# Designing a nanobody against a streptococcal Ltp family lipoprotein

A tyrosine on a helix of our target, an Ltp family lipoprotein from Streptococcus, offers a binder both a ring to lean against and a hydroxyl to hydrogen-bond with. Around it lies a mix of leucines and polar or charged side chains.

The target sequence: MSKLGIYDQLTSDVEKYAAEDAQYAVDHLKANYKKAALKRAKSYYKIMHMSKQDIYDQLSNENGDKFTAEQAQYAIDHAKLDYKKSALEKAKSYKKTLDLSSDEIYEQLTSEHRAKFTTEEAQYTIDHLND

The starting nanobody: EVQLVESGGGLVQPGGSLRLSCTASGMVSDLNKMGWYRQAPGNQRELAATITSSGRTNYADSVKGRFTISRDKNTVYLQMNSLKPEDTAVYYCHLAMFDPFDIERHYWGQGTQVTVSS

This is the structural model for those sequences.
Amino acid sequence: MSKLGIYDQLTSDVEKYAAEDAQYAVDHLKANYKKAALKRAKSYYKIMHMSKQDIYDQLSNENGDKFTAEQAQYAIDHAKLDYKKSALEKAKSYKKTLDLSSDEIYEQLTSEHRAKFTTEEAQYTIDHLND
Amino acid sequence: EVQLVESGGGLVQPGGSLRLSCTASGMVSDLNKMGWYRQAPGNQRELAATITSSGRTNYADSVKGRFTISRDKNTVYLQMNSLKPEDTAVYYCHLAMFDPFDIERHYWGQGTQVTVSS
Repeated sequence: MSKLGIYDQLTSDVEKYAAEDAQYAVDHLKANYKKAALKRAKSYYKIMHMSKQDIYDQLSNENGDKFTAEQAQYAIDHAKLDYKKSALEKAKSYKKTLDLSSDEIYEQLTSEHRAKFTTEEAQYTIDHLND
Repeated sequence: EVQLVESGGGLVQPGGSLRLSCTASGMVSDLNKMGWYRQAPGNQRELAATITSSGRTNYADSVKGRFTISRDKNTVYLQMNSLKPEDTAVYYCHLAMFDPFDIERHYWGQGTQVTVSS
């Protein structure tokens, strides 16, 4: 349930909480939303080998997880993830499945429409795949 | 959902030729690998030929020089020349790709019979 949905439920004719009490509850759920975003970011990294930017975009996307920009930023700042490692794992998957060349892997990793890794992270991958 | 439609199998004399085709329809990613695998009676399914979306090819040793794989976007062709009785099998079209959520997906056709007999 969204933050707005929880507030509306708490202040509804059914629940009838005062606005001050509903705001307090939502503010504490705000802290829970940051922790939820953090947990989701770690899951994306572990399961999907996603880049930092791709995780941020997925967390904050209206058609995705719908976290606020603040909650998404909190998640990527506190997750302490190694994106060179996830880039390498993603590259191994591309090579195994599609037989991509090193240049094709680099382009896939750095594409804004695909994996969205930094050029440094993609270069690390190329250096460690040994073609 | 992605679907593969195969055609072109049949019965041919040794030394003859056949051309298989397979079209992938649906939400097919630009980067993918298509190919043909074959399964003879009593054997495991084995690679015959693959081609990437950039045109890089790979062939099993048993067909190299006789089979040619090519593609036009999401349609893949297998030109089979100098056919031998050993080439008798069901030929399956295969597509590997990553979907829009970057999940690895594999699709198979229903298979088309190729029979080479004197």

Residues are numbered sequentially along each chain, without an antibody numbering scheme. All structures and outcomes here are computed predictions about the interface, not measurements.

The nanobody starts out using all three binding loops. In CDR1, L31 rests against target L100 and Q108, while K33 meets target T97 and L98. In CDR2, S54 hydrogen-bonds to target E104, and R56 to the backbone of target D99. From CDR3, both F98 and D102 reach the target's tyrosine, Y94. Each variant is made from the best design so far and compared with it.

Variant 1. Changing L to D at position 31, K to R at position 33 and R to T at position 56 is predicted to be very harmful. The nanobody can no longer be placed reliably, so there are no new contacts to inspect. The original residues supply nonpolar packing and hydrogen bonds to the target's backbone. Losing either could matter, but the mutations cannot be judged separately.

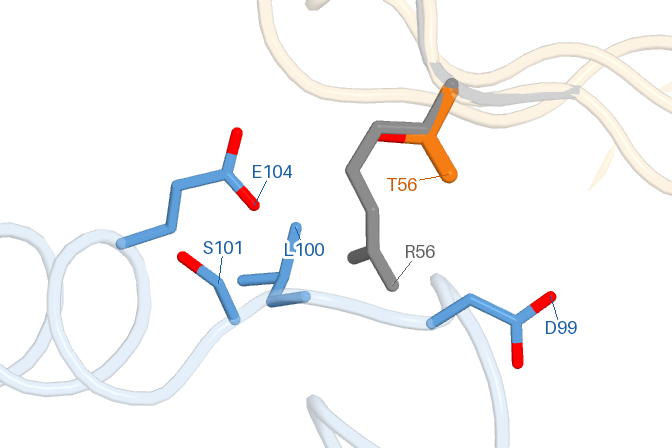
R to T at position 56, overlaid on the earlier pose, with the old side chain gray, the new one orange and target D99, L100, S101 and E104 blue. Here and below, any dashes link polar atoms that lie close in one sampled model; the description keeps to bonds found in a majority of the models.

Variant 2. F to L at position 98 is predicted to be harmful. The phenylalanine covers target S93, Y94, T97 and L98, whereas leucine misses L98. Binder K33 and D102 also lose their hydrogen bonds to target T97 and Y94, although binder F101 picks up target M48. A broad ring probably fits this stretch of helix better.

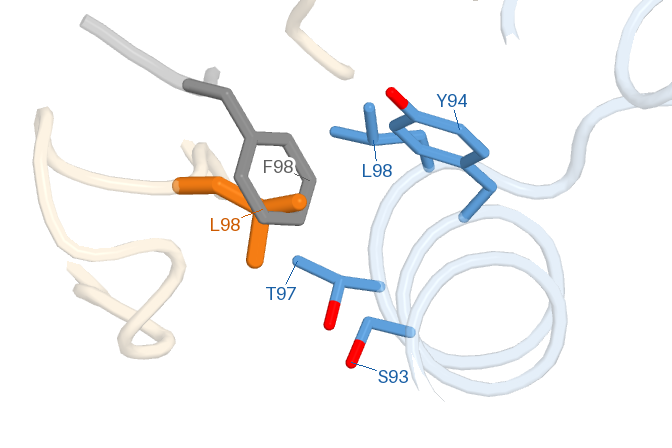
F to L at position 98, beside target S93, Y94, T97 and L98.

Variant 3. In CDR3, F to W at position 101 is predicted to be harmless, leaving things about level. Either ring only grazes target M48, which may be why the extra bulk matters so little. Phenylalanine stays.

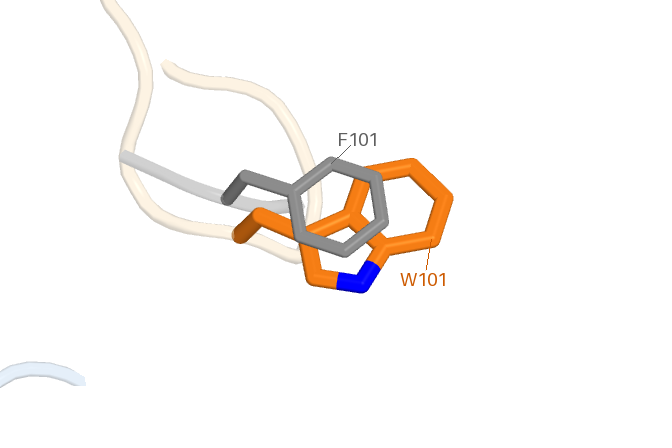
F to W at position 101, with no target residue near enough to draw.

Variant 4. Together, N to Y at position 32, S to R at position 54 and D to Y at position 102 are predicted to be harmful. Position 32 remains marginal, and R54 lies against target E104 without serine's hydrogen bond. Y102 trades a salt bridge to target K90 and a hydrogen bond to Y94 for hydrogen bonds to target D54 and the R114 backbone. The lost charge pair is a plausible cost, though it is not isolated here.

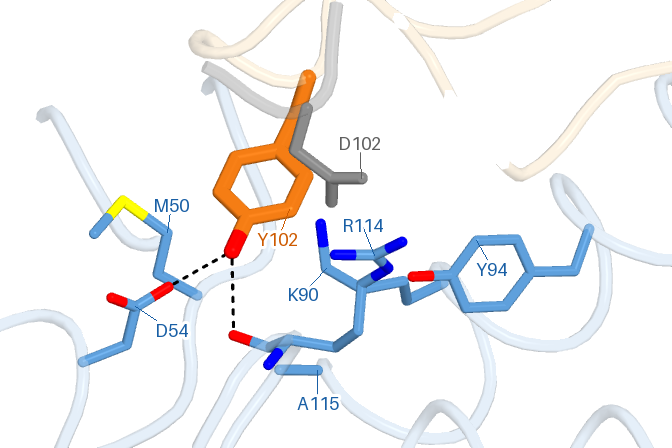
D to Y at position 102, among target residues including D54, K90, Y94 and R114.

Variant 5. S to Y at position 54 is predicted to be helpful. Where serine hydrogen-bonds to target E104, tyrosine lies across L100, E104 and E107 and hydrogen-bonds to E107 and Q108. A large ring with a polar tip seems well suited to this partly greasy, partly polar patch. Elsewhere, binder D30 pairs with target R114 and binder L31 gains packing, while K33 and D102 give up hydrogen bonds. This becomes the best design so far.

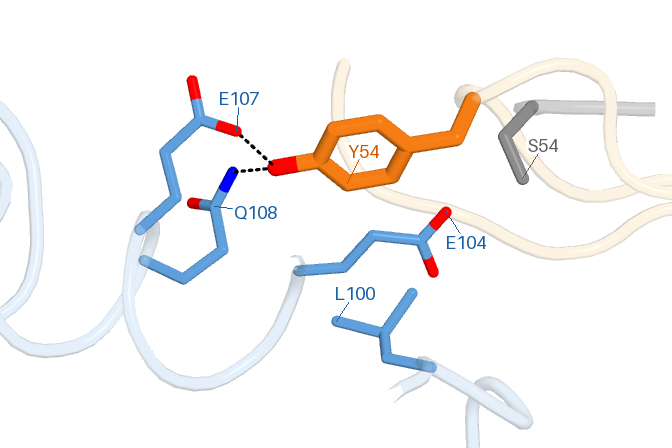
S to Y at position 54, with target L100, E104, E107 and Q108.

Variant 6. K to F at position 33 is predicted to be very harmful. The lysine lies against target L98, but with phenylalanine no dependable arrangement of the complex emerges. Having a leucine nearby apparently does not make this a good place for a rigid, uncharged ring.

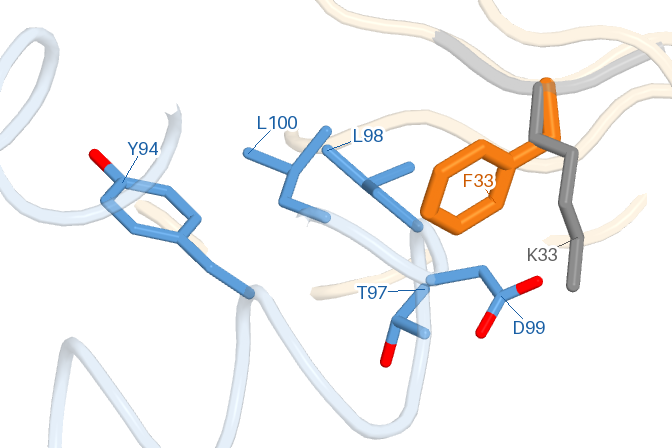
K to F at position 33, overlaid on the earlier pose near target T97, L98 and D99.

Variant 7. At the start of CDR3, A to L at position 96 is predicted to be strongly harmful. Alanine hardly reaches target T97 and L98, and leucine packs against both. Binder S29 and K33 gain hydrogen bonds, while binder F98 loses touch with target S93. These mostly favorable-looking changes do not explain so large a setback.

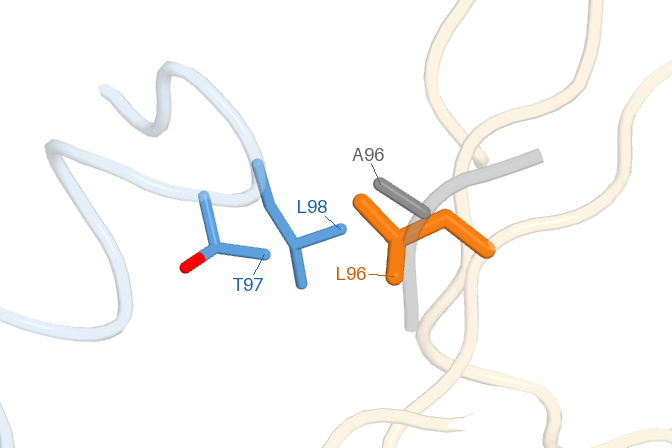
A to L at position 96, next to target T97 and L98.

Variant 8. R to Y at position 56 is predicted to be very harmful. In the best design so far, this arginine hydrogen-bonds to the backbone of target D99 and forms a salt bridge with target E104. With tyrosine, the nanobody's placement becomes uncertain. This acidic part of the target probably favors a long, positive side chain.

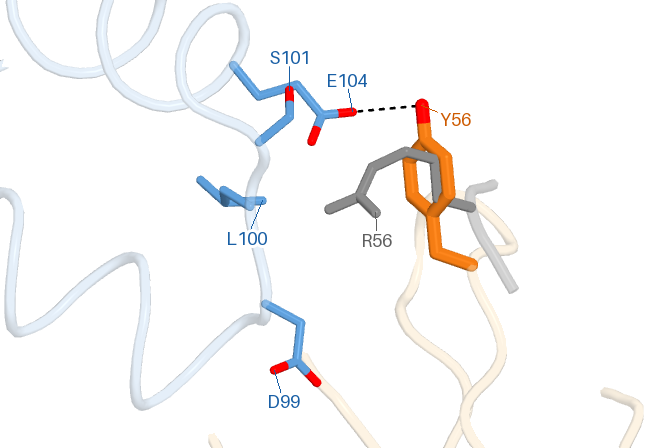
R to Y at position 56, near target D99, L100, S101 and E104.

Variant 9. Changing F to S at position 98 is predicted to be harmful. The ring's spread over target S93, Y94, T97 and L98 shrinks to a faint brush with L98. As with leucine at this position, the likely problem is covering too little of the helix.

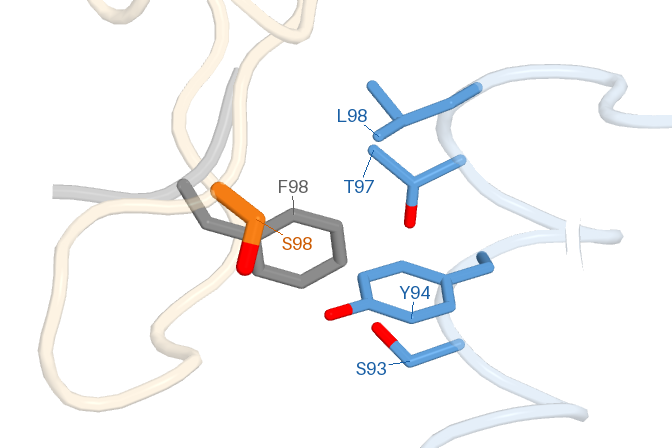
F to S at position 98, facing target S93, Y94, T97 and L98.

Variant 10. The combination of T to G at position 52, Y to H at position 54 and D to E at position 102 is predicted to be harmful. Position 52 loses its slight contact, and histidine replaces tyrosine's network with a hydrogen bond to the backbone of target L98. E102 moves its salt bridge from target K90 to R114 and hydrogen-bonds to K90 and Y94. Lost tyrosine packing may outweigh the gains, but any of the mutations could contribute.

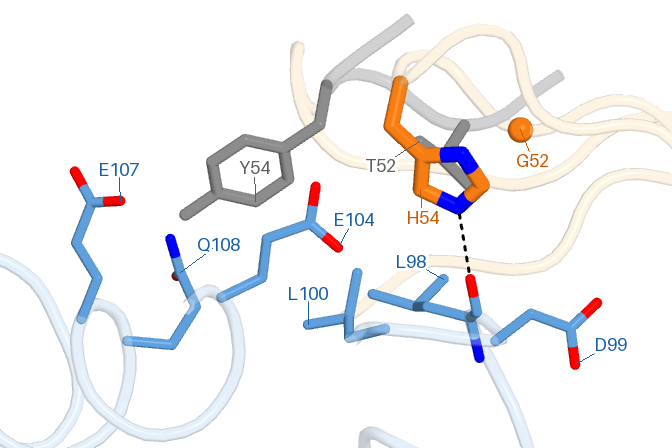
Y to H at position 54 and T to G at position 52, with target L98, D99, L100, E104, E107 and Q108.

Variant 11. Mutating K to Y at position 33, Y to S at position 54 and F to G at position 98 is predicted to be severely harmful. Every binding loop loses a side chain that rests on the target, and no trustworthy pose results. Removing several supports at once probably leaves too little to orient the nanobody.

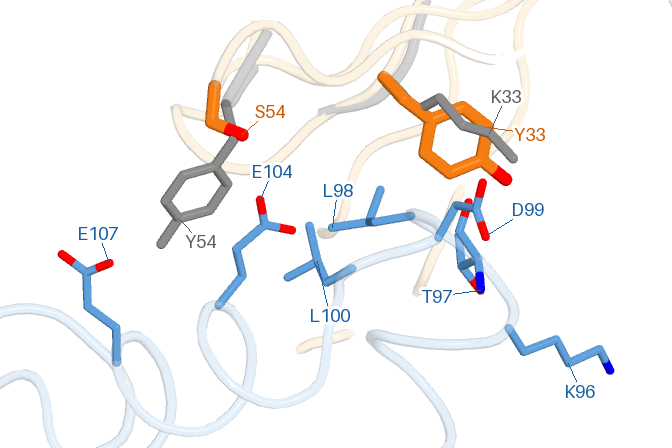
Y to S at position 54 and K to Y at position 33, overlaid on the earlier pose near target T97, L98, L100, E104 and E107.

Variant 12. Y to G at position 54 is predicted to be harmful. Tyrosine's packing and its hydrogen bonds to target E107 and Q108 vanish, leaving glycine just within reach of target E104. Binder D30 and L31 also lose contacts, and new polar links from K33, R56 and F98 apparently cannot compensate. Y54 stays.

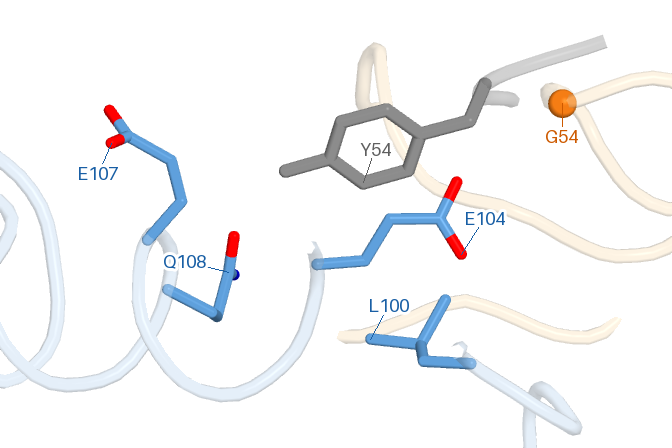
Y to G at position 54, beside target L100, E104, E107 and Q108.

Variant 13. Within CDR3, A to L at position 96, M to E at position 97 and P to R at position 100 are together predicted to be helpful. L96 settles against target T97 and L98, while E97 loses methionine's slight touch on target L98. Unlike the proline, which has no lasting contact, R100 forms a salt bridge with target D54 and a hydrogen bond to Q58. Since L96 alone fares badly, its companions apparently change the balance, perhaps through the new charge pair or a loop freed from proline. All three mutations carry forward.

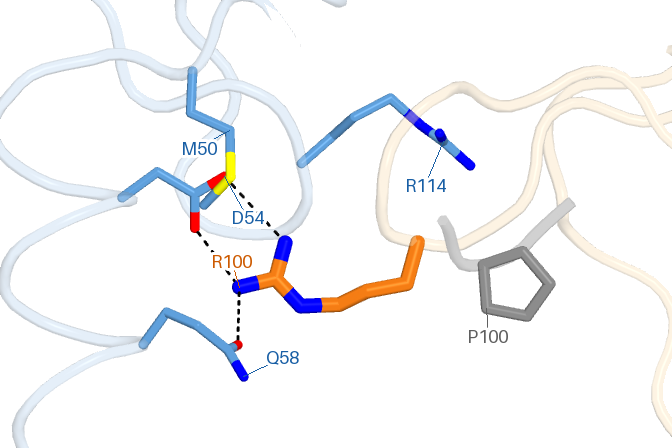
P to R at position 100, with target M50, D54, Q58 and R114.

Variant 14. D to G at position 102 is predicted to be very harmful. By now the aspartate forms salt bridges with target K90 and R114, and both touches and hydrogen-bonds to Y94. Glycine keeps only a glancing contact with K90. A negative charge between these positive target residues seems important, and glycine may also loosen the loop.

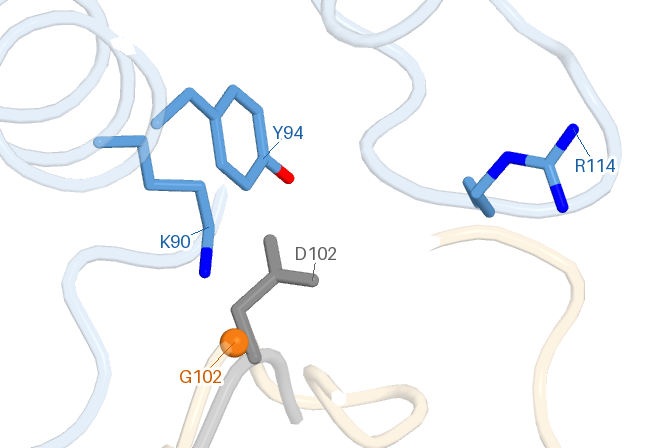
D to G at position 102, near target K90, Y94 and R114.

Variant 15. L to Y at position 96 is predicted to be strongly harmful. Tyrosine meets target T97 and L98 as leucine does, but the binder's E104 loses its hold on T97, and binder S29 its hydrogen bond to target R114. Binder R100 also ends up near target K116, another positive charge. The larger ring may push its neighbors out of place.

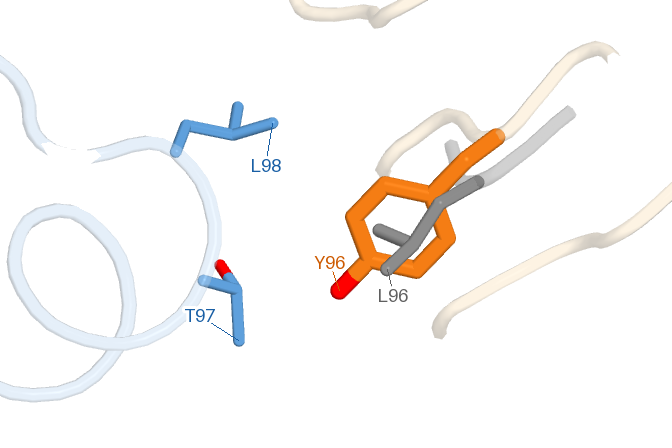
L to Y at position 96, alongside target T97 and L98.

Variant 16. In CDR1, S to Q at position 29 is predicted to be harmless, with no clear change. Serine's hydrogen bond to target R114 gives way to a light touch, and the backbone of binder F98 also lets go of R114. Those bonds appear dispensable, but with nothing gained, serine is kept.

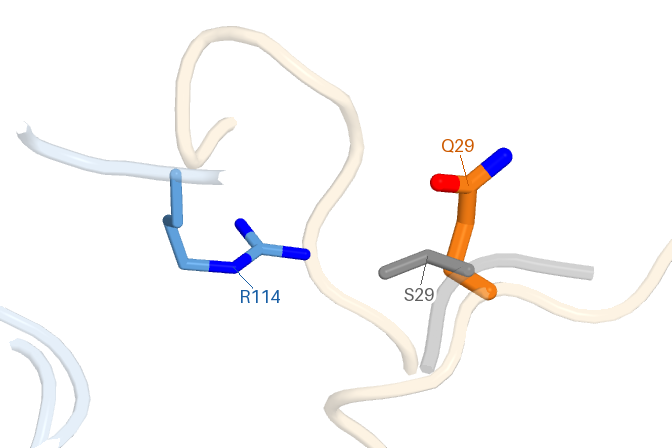
S to Q at position 29, next to target R114.

Variant 17. In CDR2, T to D at position 52 is predicted to be very harmful. Threonine only skims target L98, and aspartate finds no stable partner. Among other shifts, binder L31 leaves target L100 and binder Y54 loses its hydrogen bond to target E107. Threonine may help shape the loop, or an added negative charge may be unwelcome near the target's acidic patch.

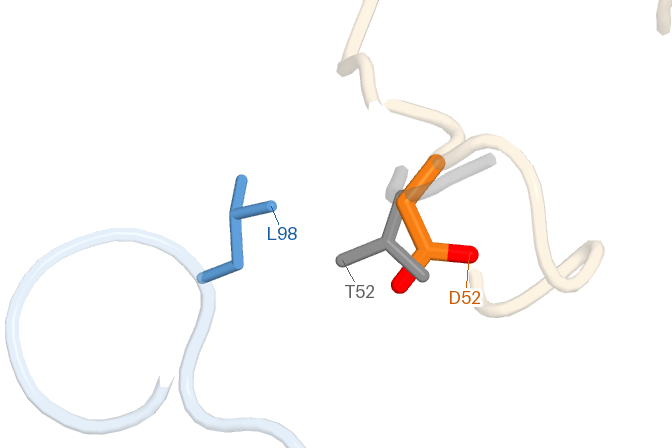
T to D at position 52, near target L98.

Variant 18. In CDR2, S to I at position 53 is predicted to be helpful. Serine has no consistent contact, and isoleucine only just reaches target Q108. Binder K33 regains its packing against target L98, while binder L31 and E104 lose contact with target L100 and T97, respectively. The contacts offer no clear reason for the improvement. The mutation is kept.

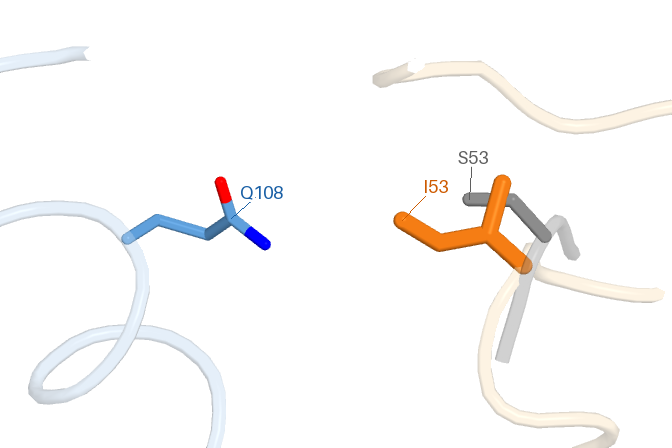
S to I at position 53, beside target Q108.

That last variant is the best design overall, and it is predicted to be far better than the start, with a confidently modelled interface. It carries S to I at position 53, S to Y at position 54, A to L at position 96, M to E at position 97 and P to R at position 100.

The final nanobody: EVQLVESGGGLVQPGGSLRLSCTASGMVSDLNKMGWYRQAPGNQRELAATITIYGRTNYADSVKGRFTISRDKNTVYLQMNSLKPEDTAVYYCHLLEFDRFDIERHYWGQGTQVTVSS

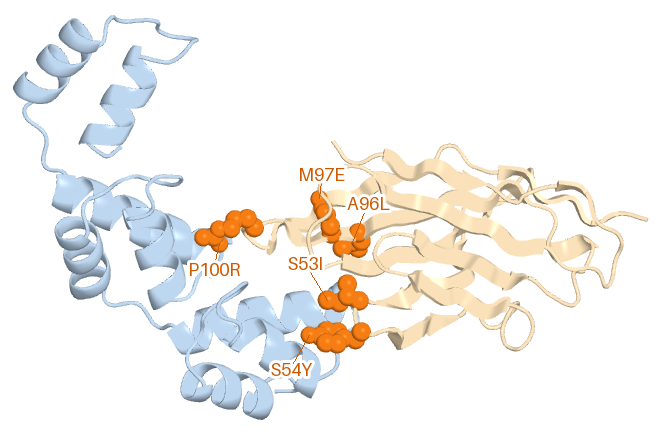
The final complex, with the target pale blue, the nanobody pale orange and side chains that differ from the start as orange spheres.

What does this target want from a binder? The predictions favor aromatic packing flanked by matched charges. Phenylalanine at binder position 98 covers the helix around target Y94, and tyrosine at position 54 combines packing with hydrogen bonds to target E107 and Q108. Around them, the models favor aspartate at position 102 for target K90 and R114, arginine at position 56 for target D99 and E104, and lysine at position 33 beside target T97, L98 and D99. Binder L31 and F101 add nonpolar contact, and D30 pairs with target R114.

The predictions also favor arginine at position 100 reaching toward target D54, though the evidence covers it only together with binder L96 and E97. Isoleucine at position 53 is favored despite hardly touching the target, and positions 29 and 101 tolerate the substitutions tried.

The changes to avoid, by these predictions, are shrinking the rings at positions 54 and 98, stripping the acid from position 102, placing aromatics at positions 33, 56 or 96, and introducing aspartate at position 52. Leucine at position 96 is disfavored without its accompanying loop mutations, so added packing has to be judged in the context of the whole loop.